Target, a DUF2267 domain-containing protein from Thermodesulfobacteriota: MSRQHSFTRIENDLLPAFRLKLGLAESTEDVRKFFGYAMADLLSKVFEGRFPAAYEDLTLAPVDDKGFAASTRLQEFPEFEAMWTASDLSAIIGRFAGVAVNRYRHLEKNPDKTESKMYPTPDRVGQGRQP

Starting binder, a nanobody (VHH): QVQLVESGGGLVQPGGSLRLSCAASGFKFSKYFMTWVRQAPGKGPEWIATISSKSYTAYDDSTKGRFTISRDNAKNTLYLQMTSLKPEDTALYYCAKLKPLSFPLGVDGIEYRGPGTQVTVSS

A model of the two together, with the target as the first chain:
Amino acid sequence: MSRQHSFTRIENDLLPAFRLKLGLAESTEDVRKFFGYAMADLLSKVFEGRFPAAYEDLTLAPVDDKGFAASTRLQEFPEFEAMWTASDLSAIIGRFAGVAVNRYRHLEKNPDKTESKMYPTPDRVGQGRQP
Amino acid sequence: QVQLVESGGGLVQPGGSLRLSCAASGFKFSKYFMTWVRQAPGKGPEWIATISSKSYTAYDDSTKGRFTISRDNAKNTLYLQMTSLKPEDTALYYCAKLKPLSFPLGVDGIEYRGPGTQVTVSS
Repeated sequence: MSRQHSFTRIENDLLPAFRLKLGLAESTEDVRKFFGYAMADLLSKVFEGRFPAAYEDLTLAPVDDKGFAASTRLQEFPEFEAMWTASDLSAIIGRFAGVAVNRYRHLEKNPDKTESKMYPTPDRVGQGRQP
Repeated sequence: QVQLVESGGGLVQPGGSLRLSCAASGFKFSKYFMTWVRQAPGKGPEWIATISSKSYTAYDDSTKGRFTISRDNAKNTLYLQMTSLKPEDTALYYCAKLKPLSFPLGVDGIEYRGPGTQVTVSS
């Protein structure tokens, strides 16, 4: 295979902290959030700020074969398609997604950790979202 | 529904050239990554090349420099220009539509493929 660019230095800089963060996850929702922020950081570094990446732009999709989904605005960003085809970006994103999906599935099988975020506080249950 | 119909295969002598076409219908062709794959009898599929919706390309090393993938979005047609053909290029060649955001290098991301066109390189 022939690629024009490699982002493995950025991967190596980000992956250890991401693995540590995933280990601290207490719910599947933590895993989704940690993935989204890690990918926003990755995209910001890959595109050197030319794309205003947000946590919604790459989201974890554990049931999907590739493990993630991408926002329309990211898919329509011309440099994203170029790098997807001509660099190792797709492989790097896949590796982060794979690590996150593995952790997600582990927490699904351990509902005590998942349930720790759902203590029965009636007012909080109805307002457990940001104001 | 999705249809991919390959054409342009045939018998050609070593060193020859051939241009394959793939007519696409039933989906918004211009929005999708497309790929060429070949398969010889009794062997696994072999990825050849992928082209993005905006015509960025990637090639397997074994055919790079001899094969060129291209597309015409106005005609909903994918092409493979083959030159310097060798007997080991003999295979069924098929085009394929990739799932959105699948990994573009290889066969794992293929959503739909055509029936293929036979290429035979023989003296």

The site was a largely helical surface around target E81 and W84. From the binder's CDR2 loop, S52, S53 and K54 converged on target E81, with binder Y56 packed alongside. In CDR3, L101 lay among target K66, F68, A70, Q75, F80 and W84, and binder K99 formed a salt bridge with target D65. Binder F33 (CDR1), S102 and P104 also contacted target W84.

Residues are numbered sequentially along each chain, without an antibody numbering scheme. All structures and effects reported here were computed predictions, and none was measured. Each round made one change to the working design, the best binder up to that point.

## Round 1: S52M

S52M, in CDR2, was a large predicted loss for binding. The serine had packed against target E81 and hydrogen-bonded to it, whereas the variant could not be placed reliably on the target. Methionine lacks the hydroxyl and probably needed more room than was available.

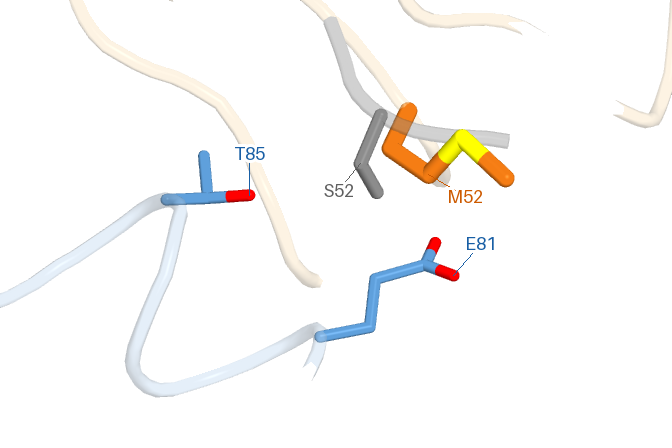
S52M laid onto the earlier pose near target E81 and T85, with the old side chain gray, the new one orange and target residues blue. The close-ups each come from a single predicted structure, whose polar contacts are dashed; the text counts only contacts that most of the models share.

## Round 2: P100E

The P100E variant was predicted to bind far more loosely than the working design. This CDR3 proline had only grazed target K66, so direct contacts did not explain the result, and the variant had no dependable pose. The rigid ring may have helped position neighbouring binder L101.

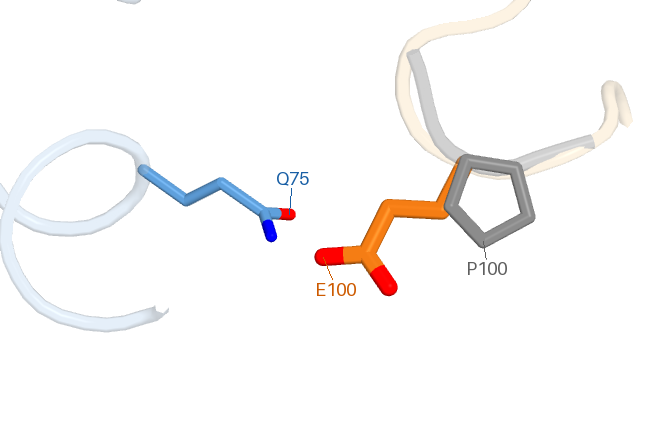
P100E laid onto the earlier pose, with target Q75.

## Round 3: S53N

The binder bearing S53N in CDR2 was expected to hold the target far less well. Serine had made two hydrogen bonds to target E81, one through its backbone. The variant's placement was uncertain, but the asparagine amide may have been unable to reproduce that geometry.

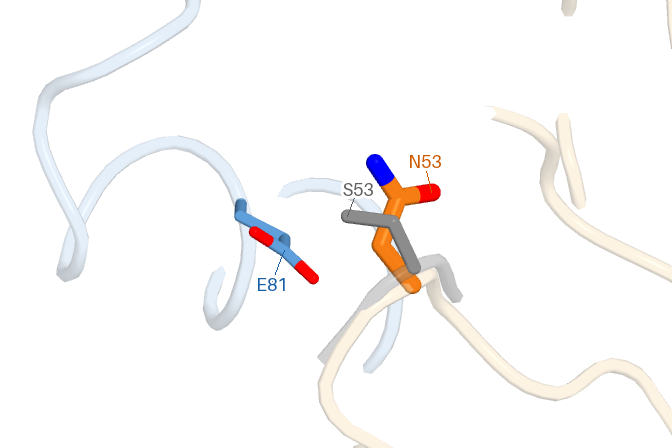
S53N beside target E81.

## Round 4: S52Y

The computed verdict on S52Y was a severely impaired binder. No reliable complex emerged to replace the serine's hydrogen bond and packing with target E81. Tyrosine retains a hydroxyl but carries it beyond a bulky ring, again suggesting limited space at binder position 52.

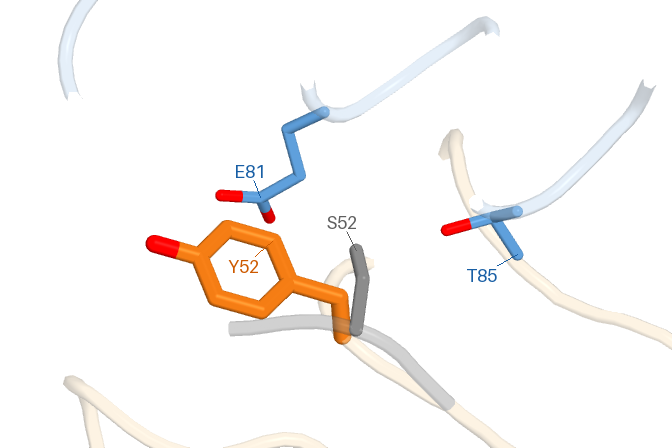
S52Y laid onto the earlier pose, with target E81 and T85.

## Round 5: S53E

S53E was modelled as a large loss for binding. It replaced a hydrogen-bond donor to target E81 with a carboxylate, and the binding mode became uncertain. Repulsion between the two negative charges was a plausible cause.

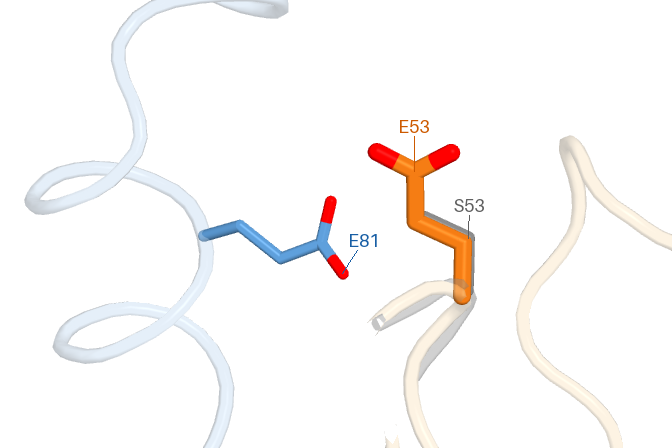
S53E laid onto the earlier pose, with target E81.

## Round 6: G106F

With G106F in CDR3, predicted binding was looser than for the working design. The glycine had made no consistent target contact, and the variant had no well-defined pose, so contacts offered no explanation. The loop may have depended on glycine's small size or backbone freedom.

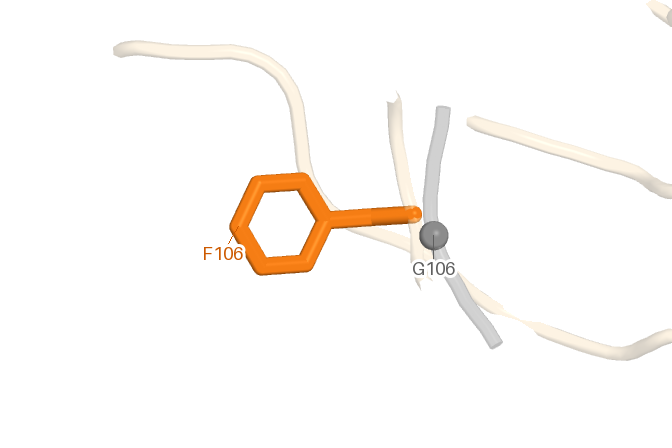
G106F, with no target residue close enough to be drawn.

## Round 7: G106Y

The binder bearing G106Y was also predicted to hold the target less well. A second aromatic ring in place of the non-contacting glycine again left the pose unresolved. The added hydroxyl brought no rescue, consistent with an indirect effect on loop shape.

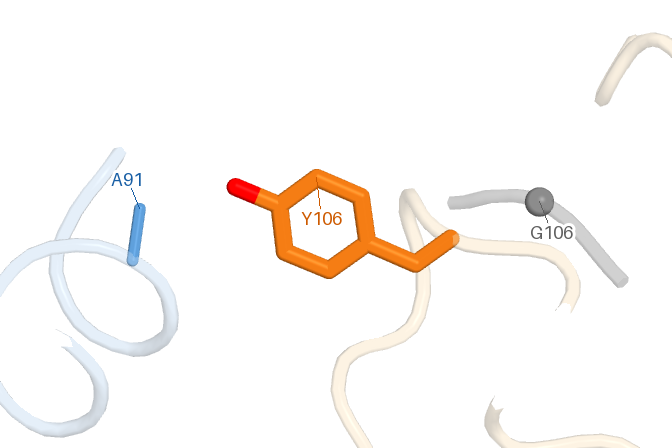
G106Y with target A91.

## Round 8: S53Y

S53Y was computed to give a severely impaired binder. The serine's hydrogen bonds to target E81 gave way to no trustworthy arrangement. A rigid, uncharged ring was presumably a poor partner for this acidic spot.

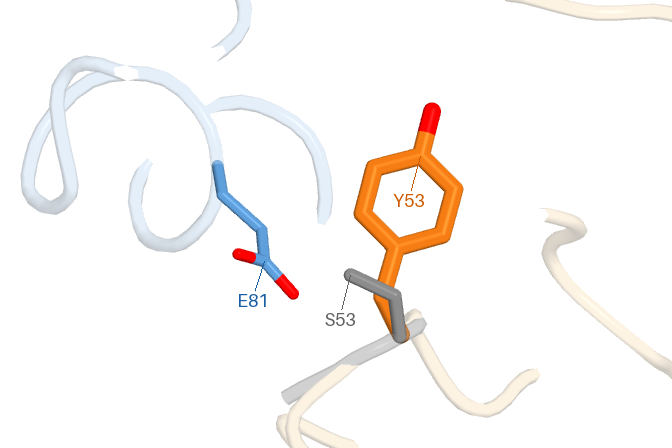
S53Y beside target E81.

## Round 9: Y56Q

Y56Q, in CDR2, was a large predicted loss for binding. The tyrosine had rested on target E81, A82 and T85, and the glutamine variant could not be positioned with confidence. A flexible polar side chain probably could not replace the ring's broad packing face against the helix.

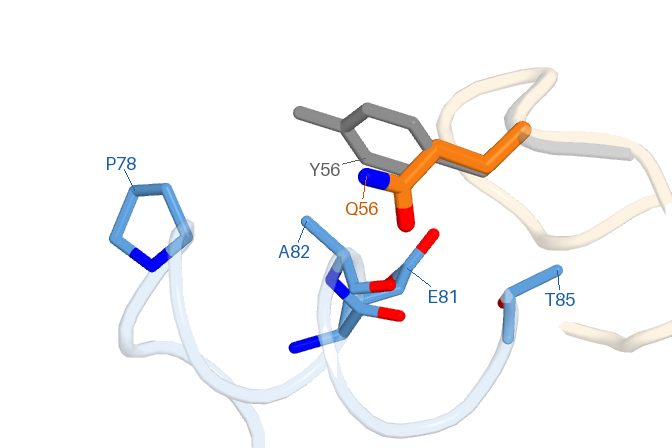
Y56Q laid onto the earlier pose, with target P78, E81, A82 and T85.

## Round 10: K54R

The K54R variant was predicted to bind more tightly and became the working design. At this CDR2 position, arginine kept the lysine's salt bridge, backbone hydrogen bond and packing with target E81. It added a hydrogen bond to the backbone of target E76 and packing against target P78.

The broad guanidinium group can donate hydrogen bonds in several directions, which probably let it engage more of the site. This apparently outweighed two losses elsewhere: the side-chain hydrogen bond from binder S53 to target E81, and the packing of binder F103 on target A91.

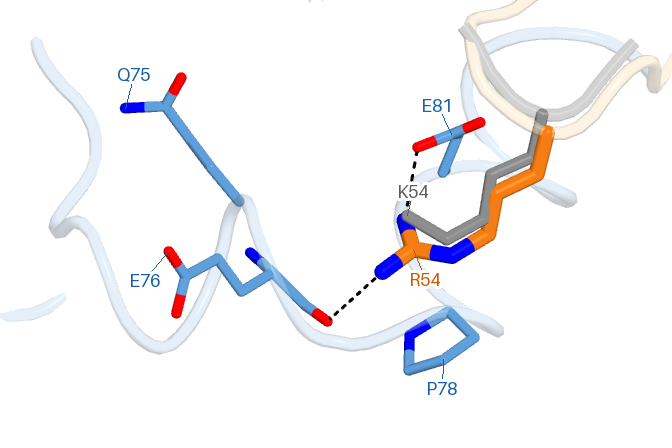
K54R with target Q75, E76, P78 and E81.

## Round 11: S53R

The binder bearing S53R was expected to hold the target better, and the change was carried forward alongside K54R. Serine had retained only its backbone hydrogen bond to target E81. Arginine kept that bond, packed on E81, formed salt bridges with target E76 and E81, and hydrogen-bonded to the backbone of target Q75.

Size alone therefore seemed not to explain the earlier results here. A long, flexible cation probably suited the acidic patch as asparagine, glutamate and tyrosine had not, although those three were tested before K54R was present.

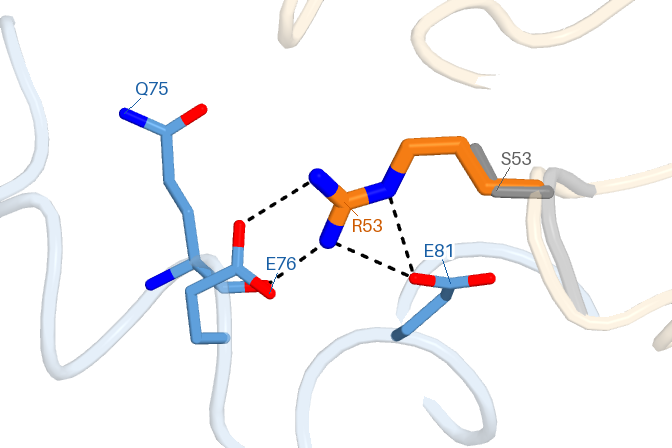
S53R with target Q75, E76 and E81.

## Round 12: P104A

The computed verdict on P104A, in CDR3, was an impaired binder, and the change was dropped. Proline had packed against target W84, whereas alanine only brushed target W84 and S90. Removing the ring likely cost both nonpolar contact and loop rigidity.

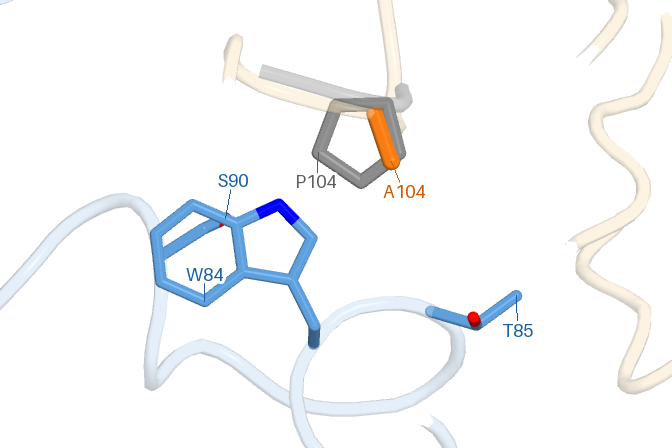
P104A with target W84, T85 and S90.

## Round 13: F103N

F103N, in CDR3, was a predicted gain for binding and joined the working design. The phenylalanine had by then regained its packing on target A91; asparagine instead hydrogen-bonded to target S90. Binder F33 and P104 gained packing on target T85, and binder L105 on target Q4, while binder R54 lost its packing on target P78.

A small amide is a natural partner for a serine hydroxyl. The other shifts suggested that a modest reseating of the binder also contributed.

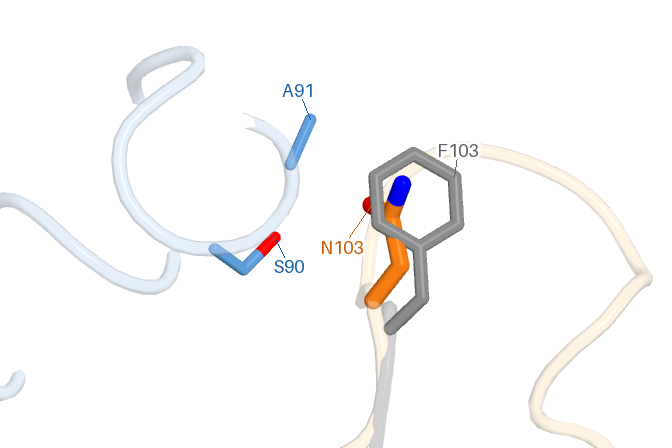
F103N with target S90 and A91.

## Round 14: A58W

The A58W variant was predicted to bind far more loosely than the working design. This CDR2 alanine had packed against target T85, and no credible pose was found with tryptophan. The indole was probably too large for a space that suited a methyl group.

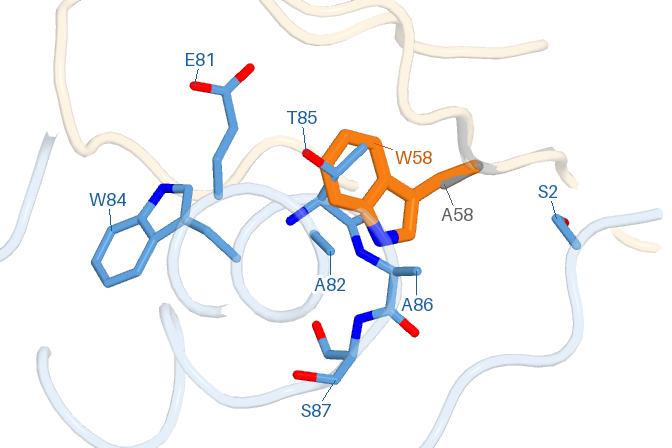
A58W laid onto the earlier pose, with target S2, E81, A82 and W84 to S87.

## Round 15: P104H

The binder bearing P104H was expected to hold the target far less well. Proline had packed on target W84 and T85, but histidine made no lasting contact. Binder N103 lost its hydrogen bond to target S90, binder F33 lost its packing on target T85, and binder L105 moved from target Q4 to T85. Together with P104A, this suggested that the proline both supplied packing and organized the loop.

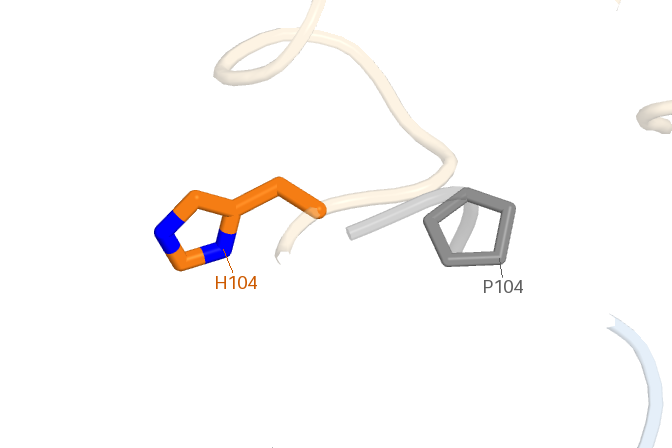
P104H, with the old binder laid onto the new pose and no target residue close enough to be drawn.

## Round 16: Y56R

Y56R was computed to give a severely impaired binder. Tyrosine had covered target E81, A82 and T85, while the arginine variant had no reliable placement. As with glutamine, loss of the flat ring was the likely cause, and a positive charge near target E81 did not compensate.

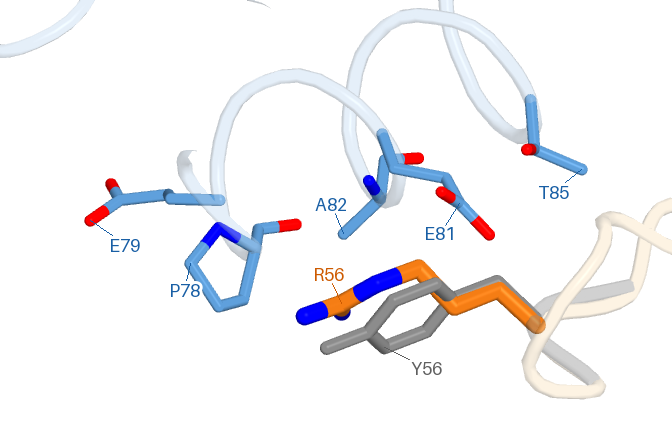
Y56R laid onto the earlier pose, with target P78, E79, E81, A82 and T85.

## Round 17: S52R

S52R was modelled as a large loss for binding. Serine had hydrogen-bonded to target E81 and packed on both E81 and T85; with arginine, the complex was poorly defined. Three chemically different, larger residues had now fared badly here, pointing to a steric limit.

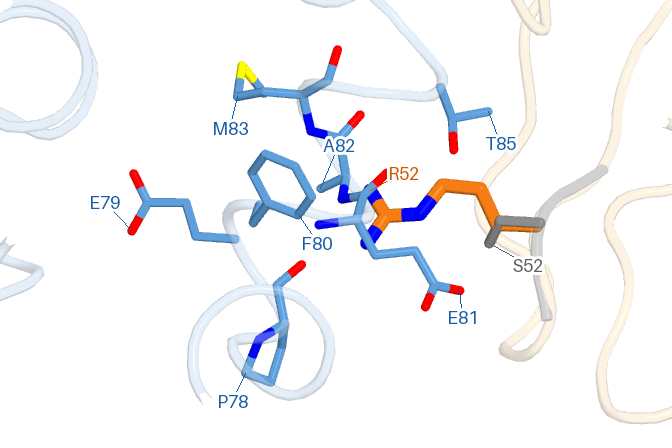
S52R laid onto the earlier pose, with target P78 to M83 and T85.

## The resulting design and the target's preferences

The best design was S53R+K54R+F103N, predicted to bind far better than the start, with a confidently modelled interface.

Its sequence: QVQLVESGGGLVQPGGSLRLSCAASGFKFSKYFMTWVRQAPGKGPEWIATISRRSYTAYDDSTKGRFTISRDNAKNTLYLQMTSLKPEDTALYYCAKLKPLSNPLGVDGIEYRGPGTQVTVSS

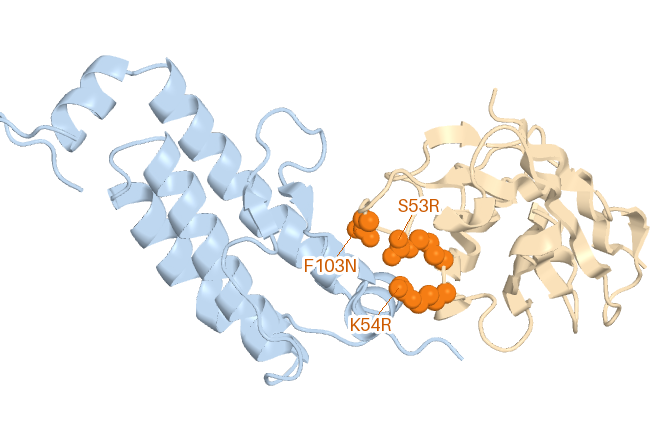
The whole final complex, with the target pale blue, the binder pale orange and side chains that differ from the start as orange spheres.

The predictions favored a CDR2 built around target E81. Arginines at binder positions 53 and 54 each formed a salt bridge with it while reaching the backbone of target Q75 and E76, respectively; the salt bridge from binder R53 to target E76 did not persist. Beside them, the preferred binder residues were a small hydrogen-bonding serine at 52, an aromatic tyrosine at 56 and a compact alanine at 58.

In CDR3, the predictions favored asparagine at 103 facing target S90, proline at 104 against target W84 and T85, and retention of binder P100 and G106, probably for loop shape. Nonpolar packing by binder F33 and L101, the K99 salt bridge and the S102 backbone hydrogen bond also carried the modelled interface, although those positions were never varied.

Disfavored in the binder were bulk at 52, 58 or 106, asparagine, glutamate or tyrosine at 53, loss of the ring at 56, and replacement of either CDR3 proline. Arginine was predicted to help at 53 and 54 but to harm at 52 and 56, so positive charge near the acidic patch appeared useful only where the side chain also fitted.